Engineer: How does a binder grip a surface where charged side chains sit among hydrophobic ones, and exposed backbone needs hydrogen-bond partners? That is the problem at this site on an Asp23/Gls24 family envelope stress response protein from Actinomycetota.

The target sequence is: MERGHHVLAATEFGNVSVSEAAIAQIVRHSAAESYGVVALVGQGIWSRFRSGKKGVEVEWRDDGLAIELSVVVERGLKLAEVATAVRARVLYELERMTGLPIAALEVHIDKVRGR

The starting nanobody is: EVQLVESGGGLVQPGGSLRLSCAASGFTFEFYAMSWVRQAPGKGLEWIGRIYLTDTTSYNPSLKSLVTISRDNSKNTLYLQMNSLRAEDTATYYCATLIGTGGDPGMAYWGQGTTVTVSS

In silico complex, binder last:
Amino acid sequence: MERGHHVLAATEFGNVSVSEAAIAQIVRHSAAESYGVVALVGQGIWSRFRSGKKGVEVEWRDDGLAIELSVVVERGLKLAEVATAVRARVLYELERMTGLPIAALEVHIDKVRGR
Amino acid sequence: EVQLVESGGGLVQPGGSLRLSCAASGFTFEFYAMSWVRQAPGKGLEWIGRIYLTDTTSYNPSLKSLVTISRDNSKNTLYLQMNSLRAEDTATYYCATLIGTGGDPGMAYWGQGTTVTVSS
Repeated sequence: MERGHHVLAATEFGNVSVSEAAIAQIVRHSAAESYGVVALVGQGIWSRFRSGKKGVEVEWRDDGLAIELSVVVERGLKLAEVATAVRARVLYELERMTGLPIAALEVHIDKVRGR
Repeated sequence: EVQLVESGGGLVQPGGSLRLSCAASGFTFEFYAMSWVRQAPGKGLEWIGRIYLTDTTSYNPSLKSLVTISRDNSKNTLYLQMNSLRAEDTATYYCATLIGTGGDPGMAYWGQGTTVTVSS
């Protein structure tokens, strides 16, 4: 079931709508397929269980979409390089699949998986 | 055993600043994101923010201009810098983490808290 806001764009041919849920799904899939990413994790801190968006927050801002995602990374990798690669892959897929302006894309590394 | 011990609370005047500390032990500190939450007297928990492994941060938008979270992995210590304090910032402040494997949320751990009172 879709939750959150729809992104509307007015064009000369009518309005185009892309749901926040669809955007989050693209982000989750793209990040999960990135090298070194074990999982995505939620950002709630007082929840004993992940709730909501499975590690992706989507916000529509005046200058475009703002996206934060949180991942668990495999042990033994250079974290900054993984974060950079995830960011690049997610940005590429979002622009390719939606064409929406992306104002911000933050990749957080929540933890490292132990052996 | 996992332990989180907050310190640095006290009485501060409106407009003042305060830095809280959270000493961590019993787990590999640098492998886990850390969070700050607070609870004002008679109120529910309010999320302040979270710091991640590459020191990126995420903040409660209503508090973003007032707080800064940092960490020092060599000291296993998490910090919360608070500025321009107001009476409504009076609360008990807790640090917290989720410790688990893979994508599982894991078990939540937090300390006993440190109390900040903003009063003239």

Analyst: All structures and binding outcomes here come from a predictive model, not from measurement. Numbering runs sequentially along each chain, without an antibody scheme. At the start, binder Phe31 and Ala33 in CDR1 and Leu53 in CDR2 pair their backbones with target Val112, Asp110 and Ile109, respectively. Binder Arg50 forms a salt bridge with that aspartate, while the framework rests against target Trp46. Each variant is compared with the parent sequence, meaning the best design so far.

Engineer: What does p.Tyr52Val do in CDR2?

Analyst: Predicted binding is much weaker. The tyrosine lies across target His108, Ile109 and Asp110, and with valine the model cannot place the binder reliably. A short, branched side chain probably cannot cover the same stretch as an aromatic ring.

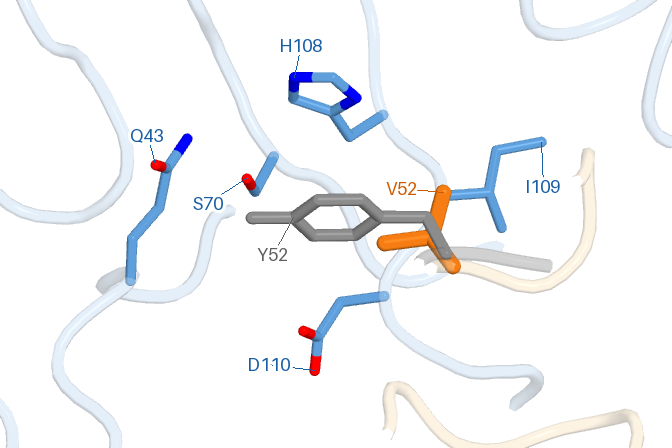
The p.Tyr52Val variant is overlaid on the parent pose, with the old side chain gray, the new one orange, and target residues including His108, Ile109 and Asp110 blue. Only one of the repeated predictions is pictured each time, with dashes for its possible hydrogen bonds; the discussion ignores those that don't recur across predictions.

Engineer: And p.Ser58Tyr, further along that loop?

Analyst: It underperforms badly in silico. Serine hydrogen-bonds to target Glu68, whereas the variant has no dependable docking. Tyrosine keeps a hydroxyl, but holds it much further out on a ring that may not fit.

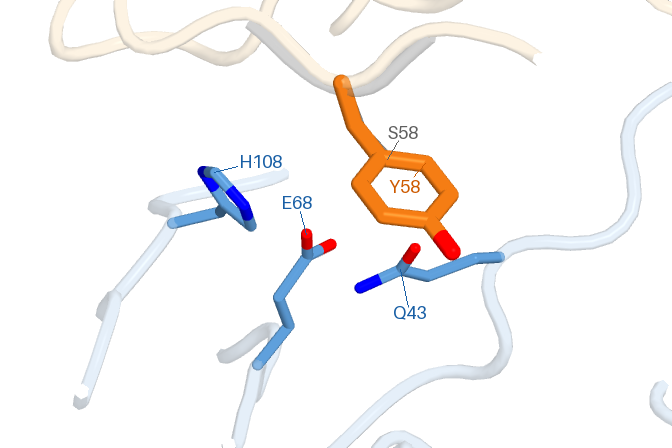
The p.Ser58Tyr variant is laid onto the parent pose beside target Gln43, Glu68 and His108.

Engineer: How does p.Gly100Leu fare in CDR3?

Analyst: It is far less likely to bind, by the model. Glycine only grazes target Lys111, so lost contact hardly explains why the complex becomes uncertain. The loop may need glycine's compactness or backbone freedom.

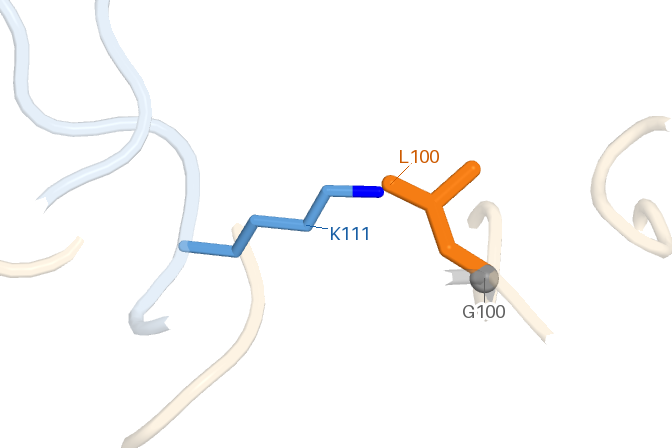
Target Lys111 appears with p.Gly100Leu, superimposed on the parent pose.

Engineer: What about p.Asp104Ser, also in CDR3?

Analyst: That mutation is predicted to weaken binding. The aspartate has a backbone hydrogen bond to target Lys111, and serine yields no reliable arrangement. Losing a negative charge near that lysine could contribute.

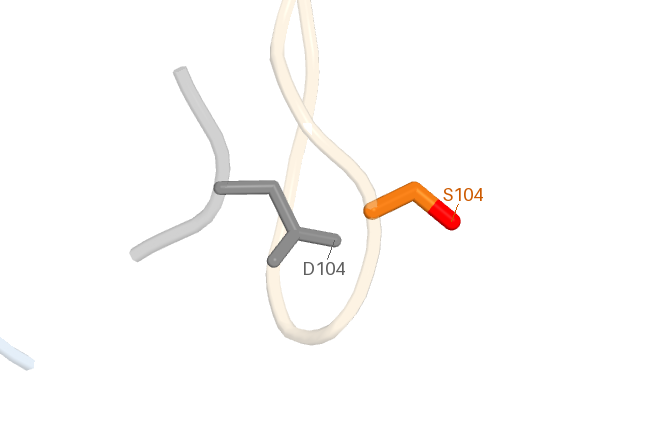
The p.Asp104Ser variant is overlaid on the parent pose, with no target residue close enough to draw.

Engineer: Back in CDR2, what follows from p.Thr56Asn?

Analyst: Predicted binding is about the same, and the parent sequence stays. Threonine hydrogen-bonds to target His108; asparagine bonds to the backbone of target Val107 instead. The binder shifts, and its Val37 and Trp47 leave target Trp46. A compact, neutral polar replacement seems tolerable here.

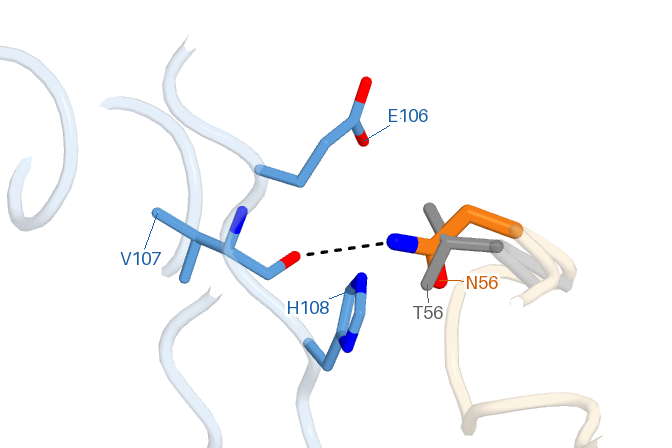
The p.Thr56Asn mutation is shown with target Glu106, Val107 and His108.

Engineer: How does p.Leu98Gly in CDR3 compare?

Analyst: It outperforms the parent sequence in silico and takes its place. Leucine merely brushes target Gly44, and glycine has no lasting contact. Elsewhere, binder Phe31 gains packing with target Arg75 and binder Pro105 with target Gln43, although binder Val37 loses target Trp46. Removing bulk may let the loops settle more closely.

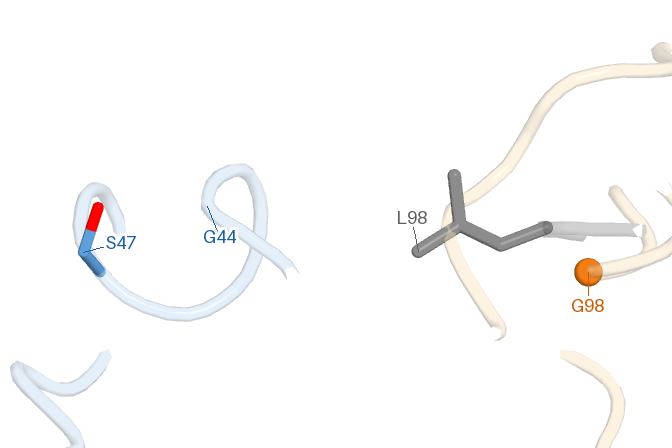
Target Gly44 and Ser47 are drawn beside p.Leu98Gly.

Engineer: What happens with p.Ala33Tyr in CDR1?

Analyst: Binding is predicted to weaken sharply. Alanine nestles against target Asp110 and pairs with its backbone, while the tyrosine variant finds no convincing placement. Such a close approach probably leaves no room for a ring.

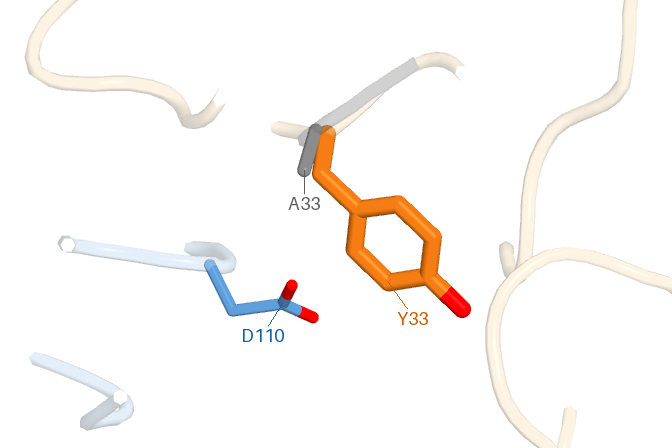
The p.Ala33Tyr variant is superimposed on the parent pose next to target Asp110.

Engineer: And p.Ile99Ser in CDR3?

Analyst: Predicted binding is stronger, so serine joins Gly98 in the parent sequence. Neither isoleucine nor serine touches the target consistently here, and binder Pro105 loses its packing with target Gln43. The contacts do not explain the gain.

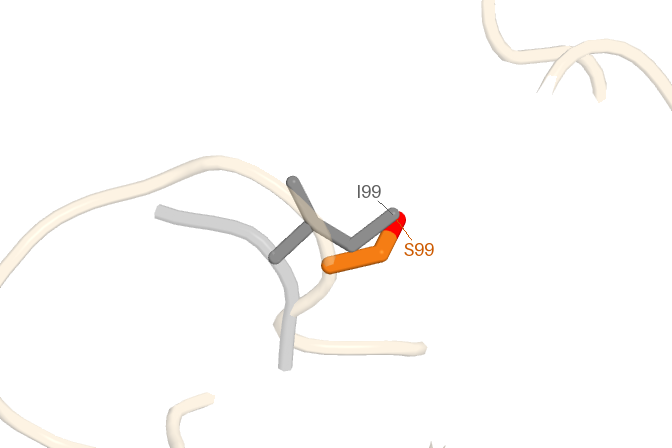
The p.Ile99Ser mutation is shown with no target residue near enough to draw.

Engineer: What does the model make of p.Gly102Val in the same loop?

Analyst: It rates this variant more likely to bind, and the mutation is carried forward. Glycine only skims target Lys111, whereas valine makes a backbone-to-backbone hydrogen bond with target Leu40. Target Trp46 gains packing from binder Ser35 and a backbone hydrogen bond from binder Gly98, and binder Trp47 meets target Ser51. Valine restricts backbone motion, which may favor a loop shape suited to this surface.

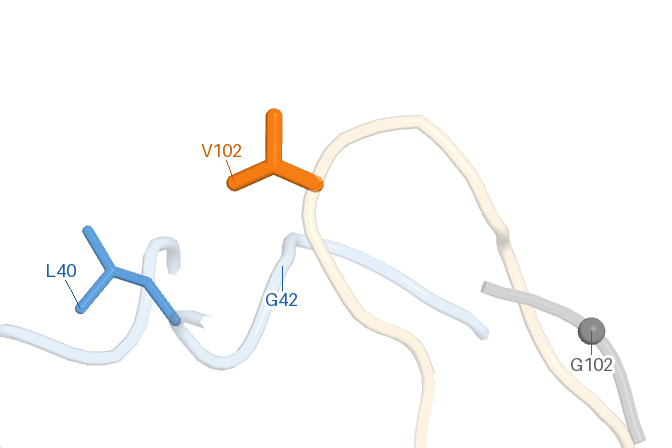
Target Leu40 and Gly42 accompany p.Gly102Val, with the old binder laid onto the new pose.

Engineer: How about p.Met107His, toward the end of CDR3?

Analyst: It underperforms by a wide margin in silico. Methionine has no persistent target contact, yet histidine leaves the docking unresolved. Contacts offer no explanation, though methionine might support the loop from within.

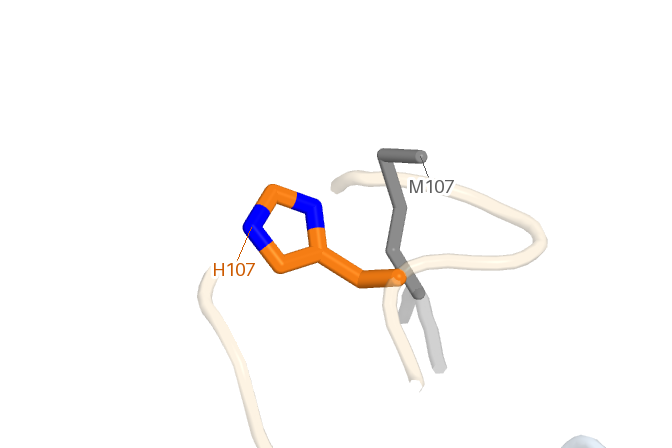
The p.Met107His variant is overlaid on the parent pose, with no target residue within drawing range.

Engineer: What is the effect of p.Ser99Asp in CDR3?

Analyst: Predicted binding is weaker. In the current parent sequence, which includes Val102, the serine hydrogen-bonds to target Asp110 and Lys111. Aspartate instead pairs with the backbone of target Ile45 and brings its negative charge near target Asp110. Repulsion plausibly displaces the loop: binder Gly100 loses its backbone bond with target Gly42, and binder Thr101 leaves target Ala39 and Leu40.

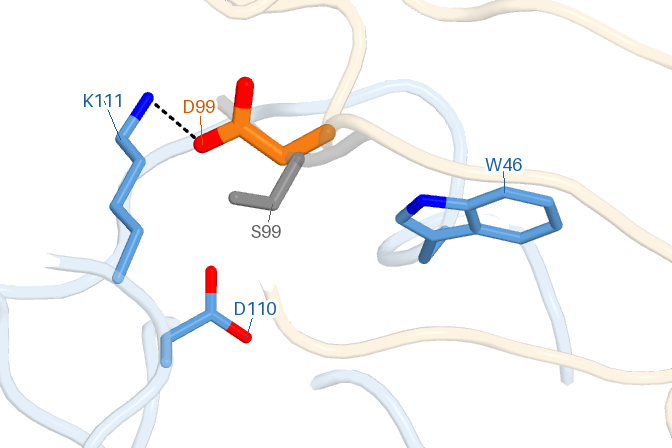
The p.Ser99Asp mutation appears with target Trp46, Asp110 and Lys111.

Engineer: And nearby, p.Thr101Ile?

Analyst: By the model, binding becomes much less likely. Threonine sits against target Ala39 and Leu40, but isoleucine gives no trustworthy complex. Both branch at the beta carbon, so the added bulk or missing hydroxyl is the likelier cause.

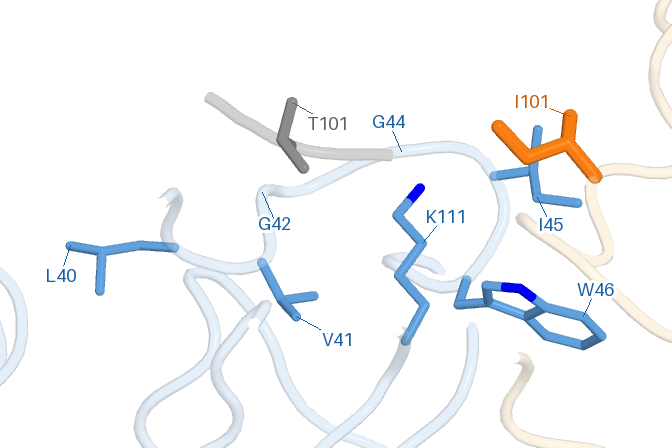
The p.Thr101Ile variant is laid onto the parent pose among target residues including Leu40, Val41, Ile45 and Trp46.

Engineer: In CDR1, what does p.Phe31Val do?

Analyst: It is predicted to weaken binding greatly. Phenylalanine packs against target Arg75 and Val112 and pairs with the latter's backbone; valine only grazes target Lys111. Binder Asp104 gains a salt bridge to that lysine, but binder Ser99 loses its bonds to target Asp110 and Lys111. The broad ring may anchor this end of the interface.

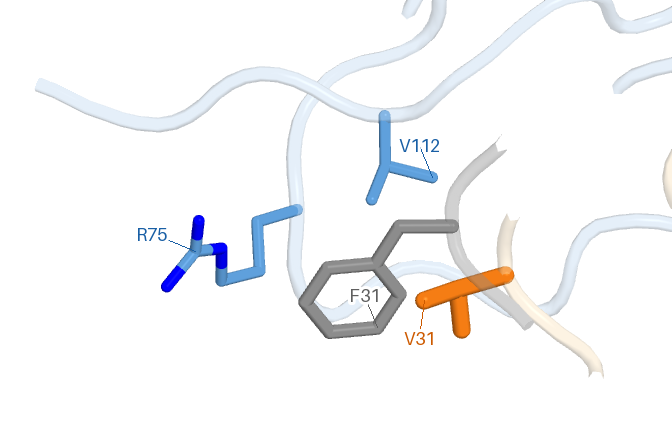
Target Arg75 and Val112 are shown around p.Phe31Val.

Engineer: How does p.Thr56Lys in CDR2 turn out?

Analyst: Predicted binding is far weaker. The bond to target His108 gives way to a salt bridge with target Glu95 and a hydrogen bond to the backbone of target Gly99. Meanwhile, binder Tyr52, Thr54 and Ser58 lose target Asp110, Leu79 and Glu68, respectively. The new charge pair apparently cannot repay the disruption across CDR2.

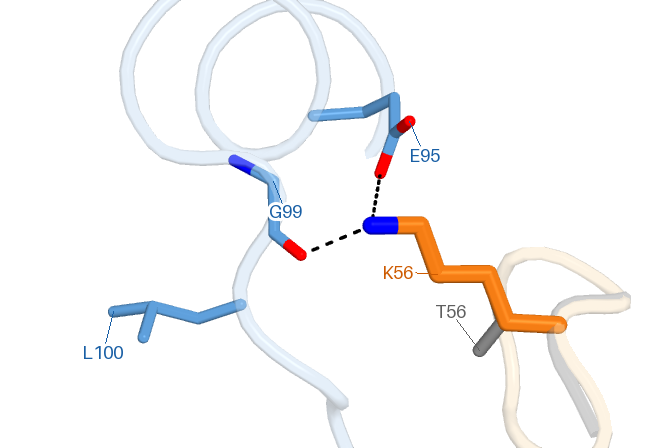
The p.Thr56Lys mutation is drawn with target Glu95, Gly99 and Leu100, the old binder overlaid on the new pose.

Engineer: What about p.Ser35Leu, at the end of CDR1?

Analyst: This variant underperforms in silico. Both serine and leucine contact target Trp46, but that ring now meets binder Ala108 and loses binder Trp110. The larger side chain may nudge the target tryptophan into a poorer seat.

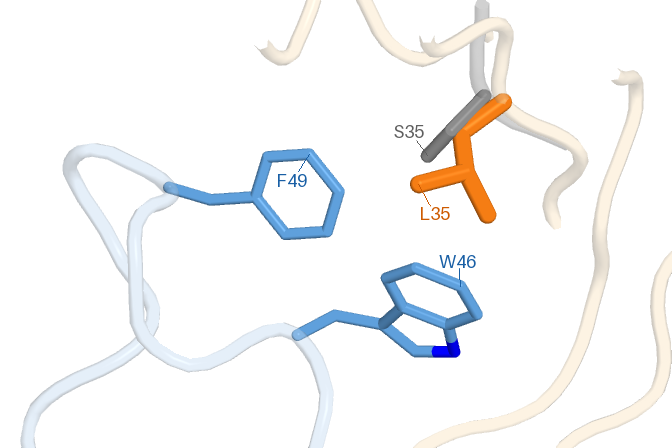
Target Trp46 and Phe49 appear beside p.Ser35Leu.

Engineer: And p.Tyr52Leu in CDR2?

Analyst: The model finds it much less likely to bind. Tyrosine's spread over target His108, Ile109 and Asp110 is replaced by an uncertain docking. Since valine also fares poorly, hydrophobicity alone seems insufficient; the ring, its hydroxyl or both may matter.

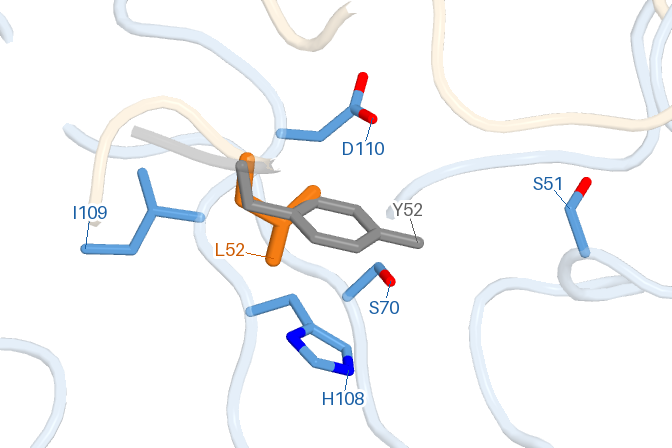
The p.Tyr52Leu variant is superimposed on the parent pose near target residues including His108, Ile109 and Asp110.

Engineer: What comes of p.Thr101Gly in CDR3?

Analyst: Binding is predicted to weaken. Glycine gives up the packing against target Ala39 and Leu40 and finds no stable substitute. Binder Trp47 also leaves target Ser51, and binder Ser99 loses bonds to target Asp110 and Lys111. Together with isoleucine, this suggests a need for threonine's modest size or its hydroxyl.

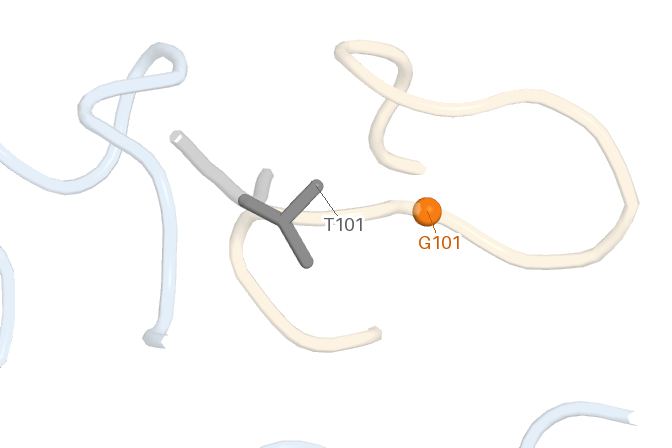
The p.Thr101Gly mutation is shown with the old binder on the new pose and no target residue close enough to draw.

Engineer: How does p.Thr56Arg do in CDR2?

Analyst: In silico, it underperforms severely. Threonine bonds to target His108, while arginine leaves the model without a credible placement. With lysine disfavored and asparagine tolerated in an earlier parent sequence, length or positive charge is the probable obstacle.

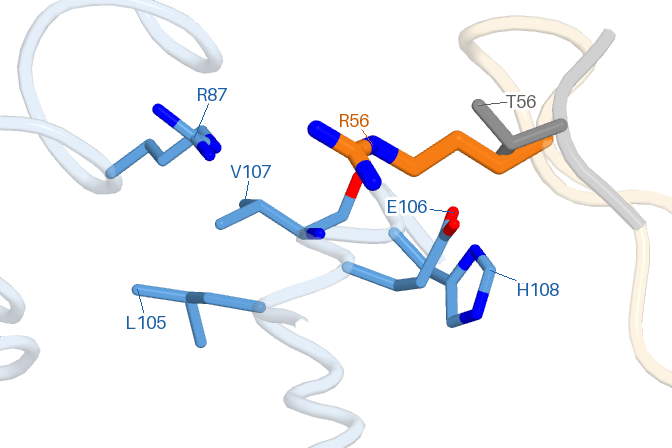
The p.Thr56Arg variant is overlaid on the parent pose beside target residues including Arg87, Glu106 and His108.

Engineer: And p.Ser58Asp in that loop?

Analyst: Predicted binding is much weaker. Serine can donate a hydrogen bond to target Glu68, whereas aspartate would face it with a like charge, and no reliable complex emerges. Considering tyrosine too, this position seems to need a small, uncharged donor.

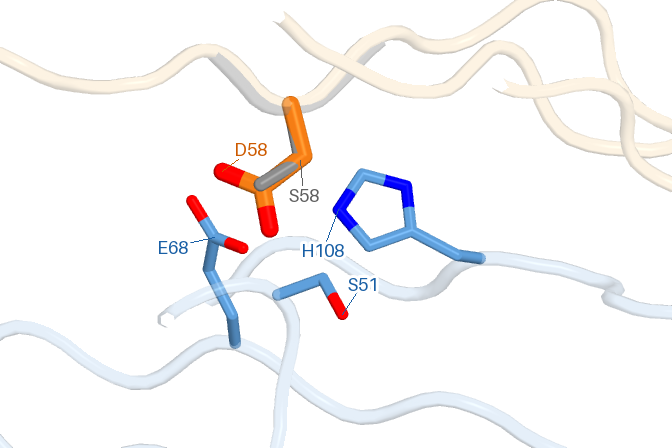
Target Ser51, Glu68 and His108 are drawn with p.Ser58Asp, laid onto the parent pose.

Engineer: Which design ranks highest overall?

Analyst: The one carrying p.Leu98Gly, p.Ile99Ser and p.Gly102Val, all in CDR3. Its predicted binding is far stronger than that of the start, although the modelled interface is only moderately confident.

Its sequence is: EVQLVESGGGLVQPGGSLRLSCAASGFTFEFYAMSWVRQAPGKGLEWIGRIYLTDTTSYNPSLKSLVTISRDNSKNTLYLQMNSLRAEDTATYYCATGSGTVGDPGMAYWGQGTTVTVSS

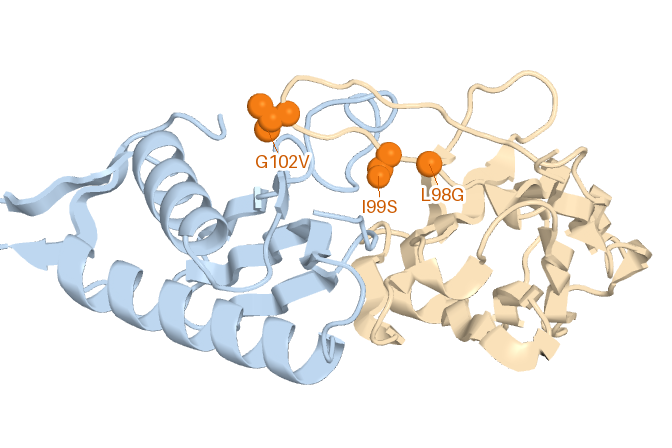
The whole final complex shows the target in pale blue and the binder in pale orange, with side chains that differ from the start as orange spheres.

Engineer: So what does this target want from a binder?

Analyst: The predictions favor backbone pairing along target Ile109 to Val112, supplied by binder Phe31, Ala33 and Leu53, with binder Arg50 countering target Asp110. On the binder, they prefer aromatic rings at 31 and 52, small side chains at 33 and 35, and compact, neutral hydrogen-bonding groups at 56 and 58, facing target His108 and Glu68.

In CDR3, they favor glycine at 98 and 100, serine at 99, threonine at 101 and valine at 102, a stretch that engages the target from Ala39 to Trp46 while also reaching its Asp110 and Lys111. Binder Asp104 and Met107 are worth keeping despite having no steady target contact in the final model. The changes to avoid are added bulk at the small positions, aliphatic replacements for the rings, long positive side chains at binder position 56, and negative charges beside target Glu68 or Asp110.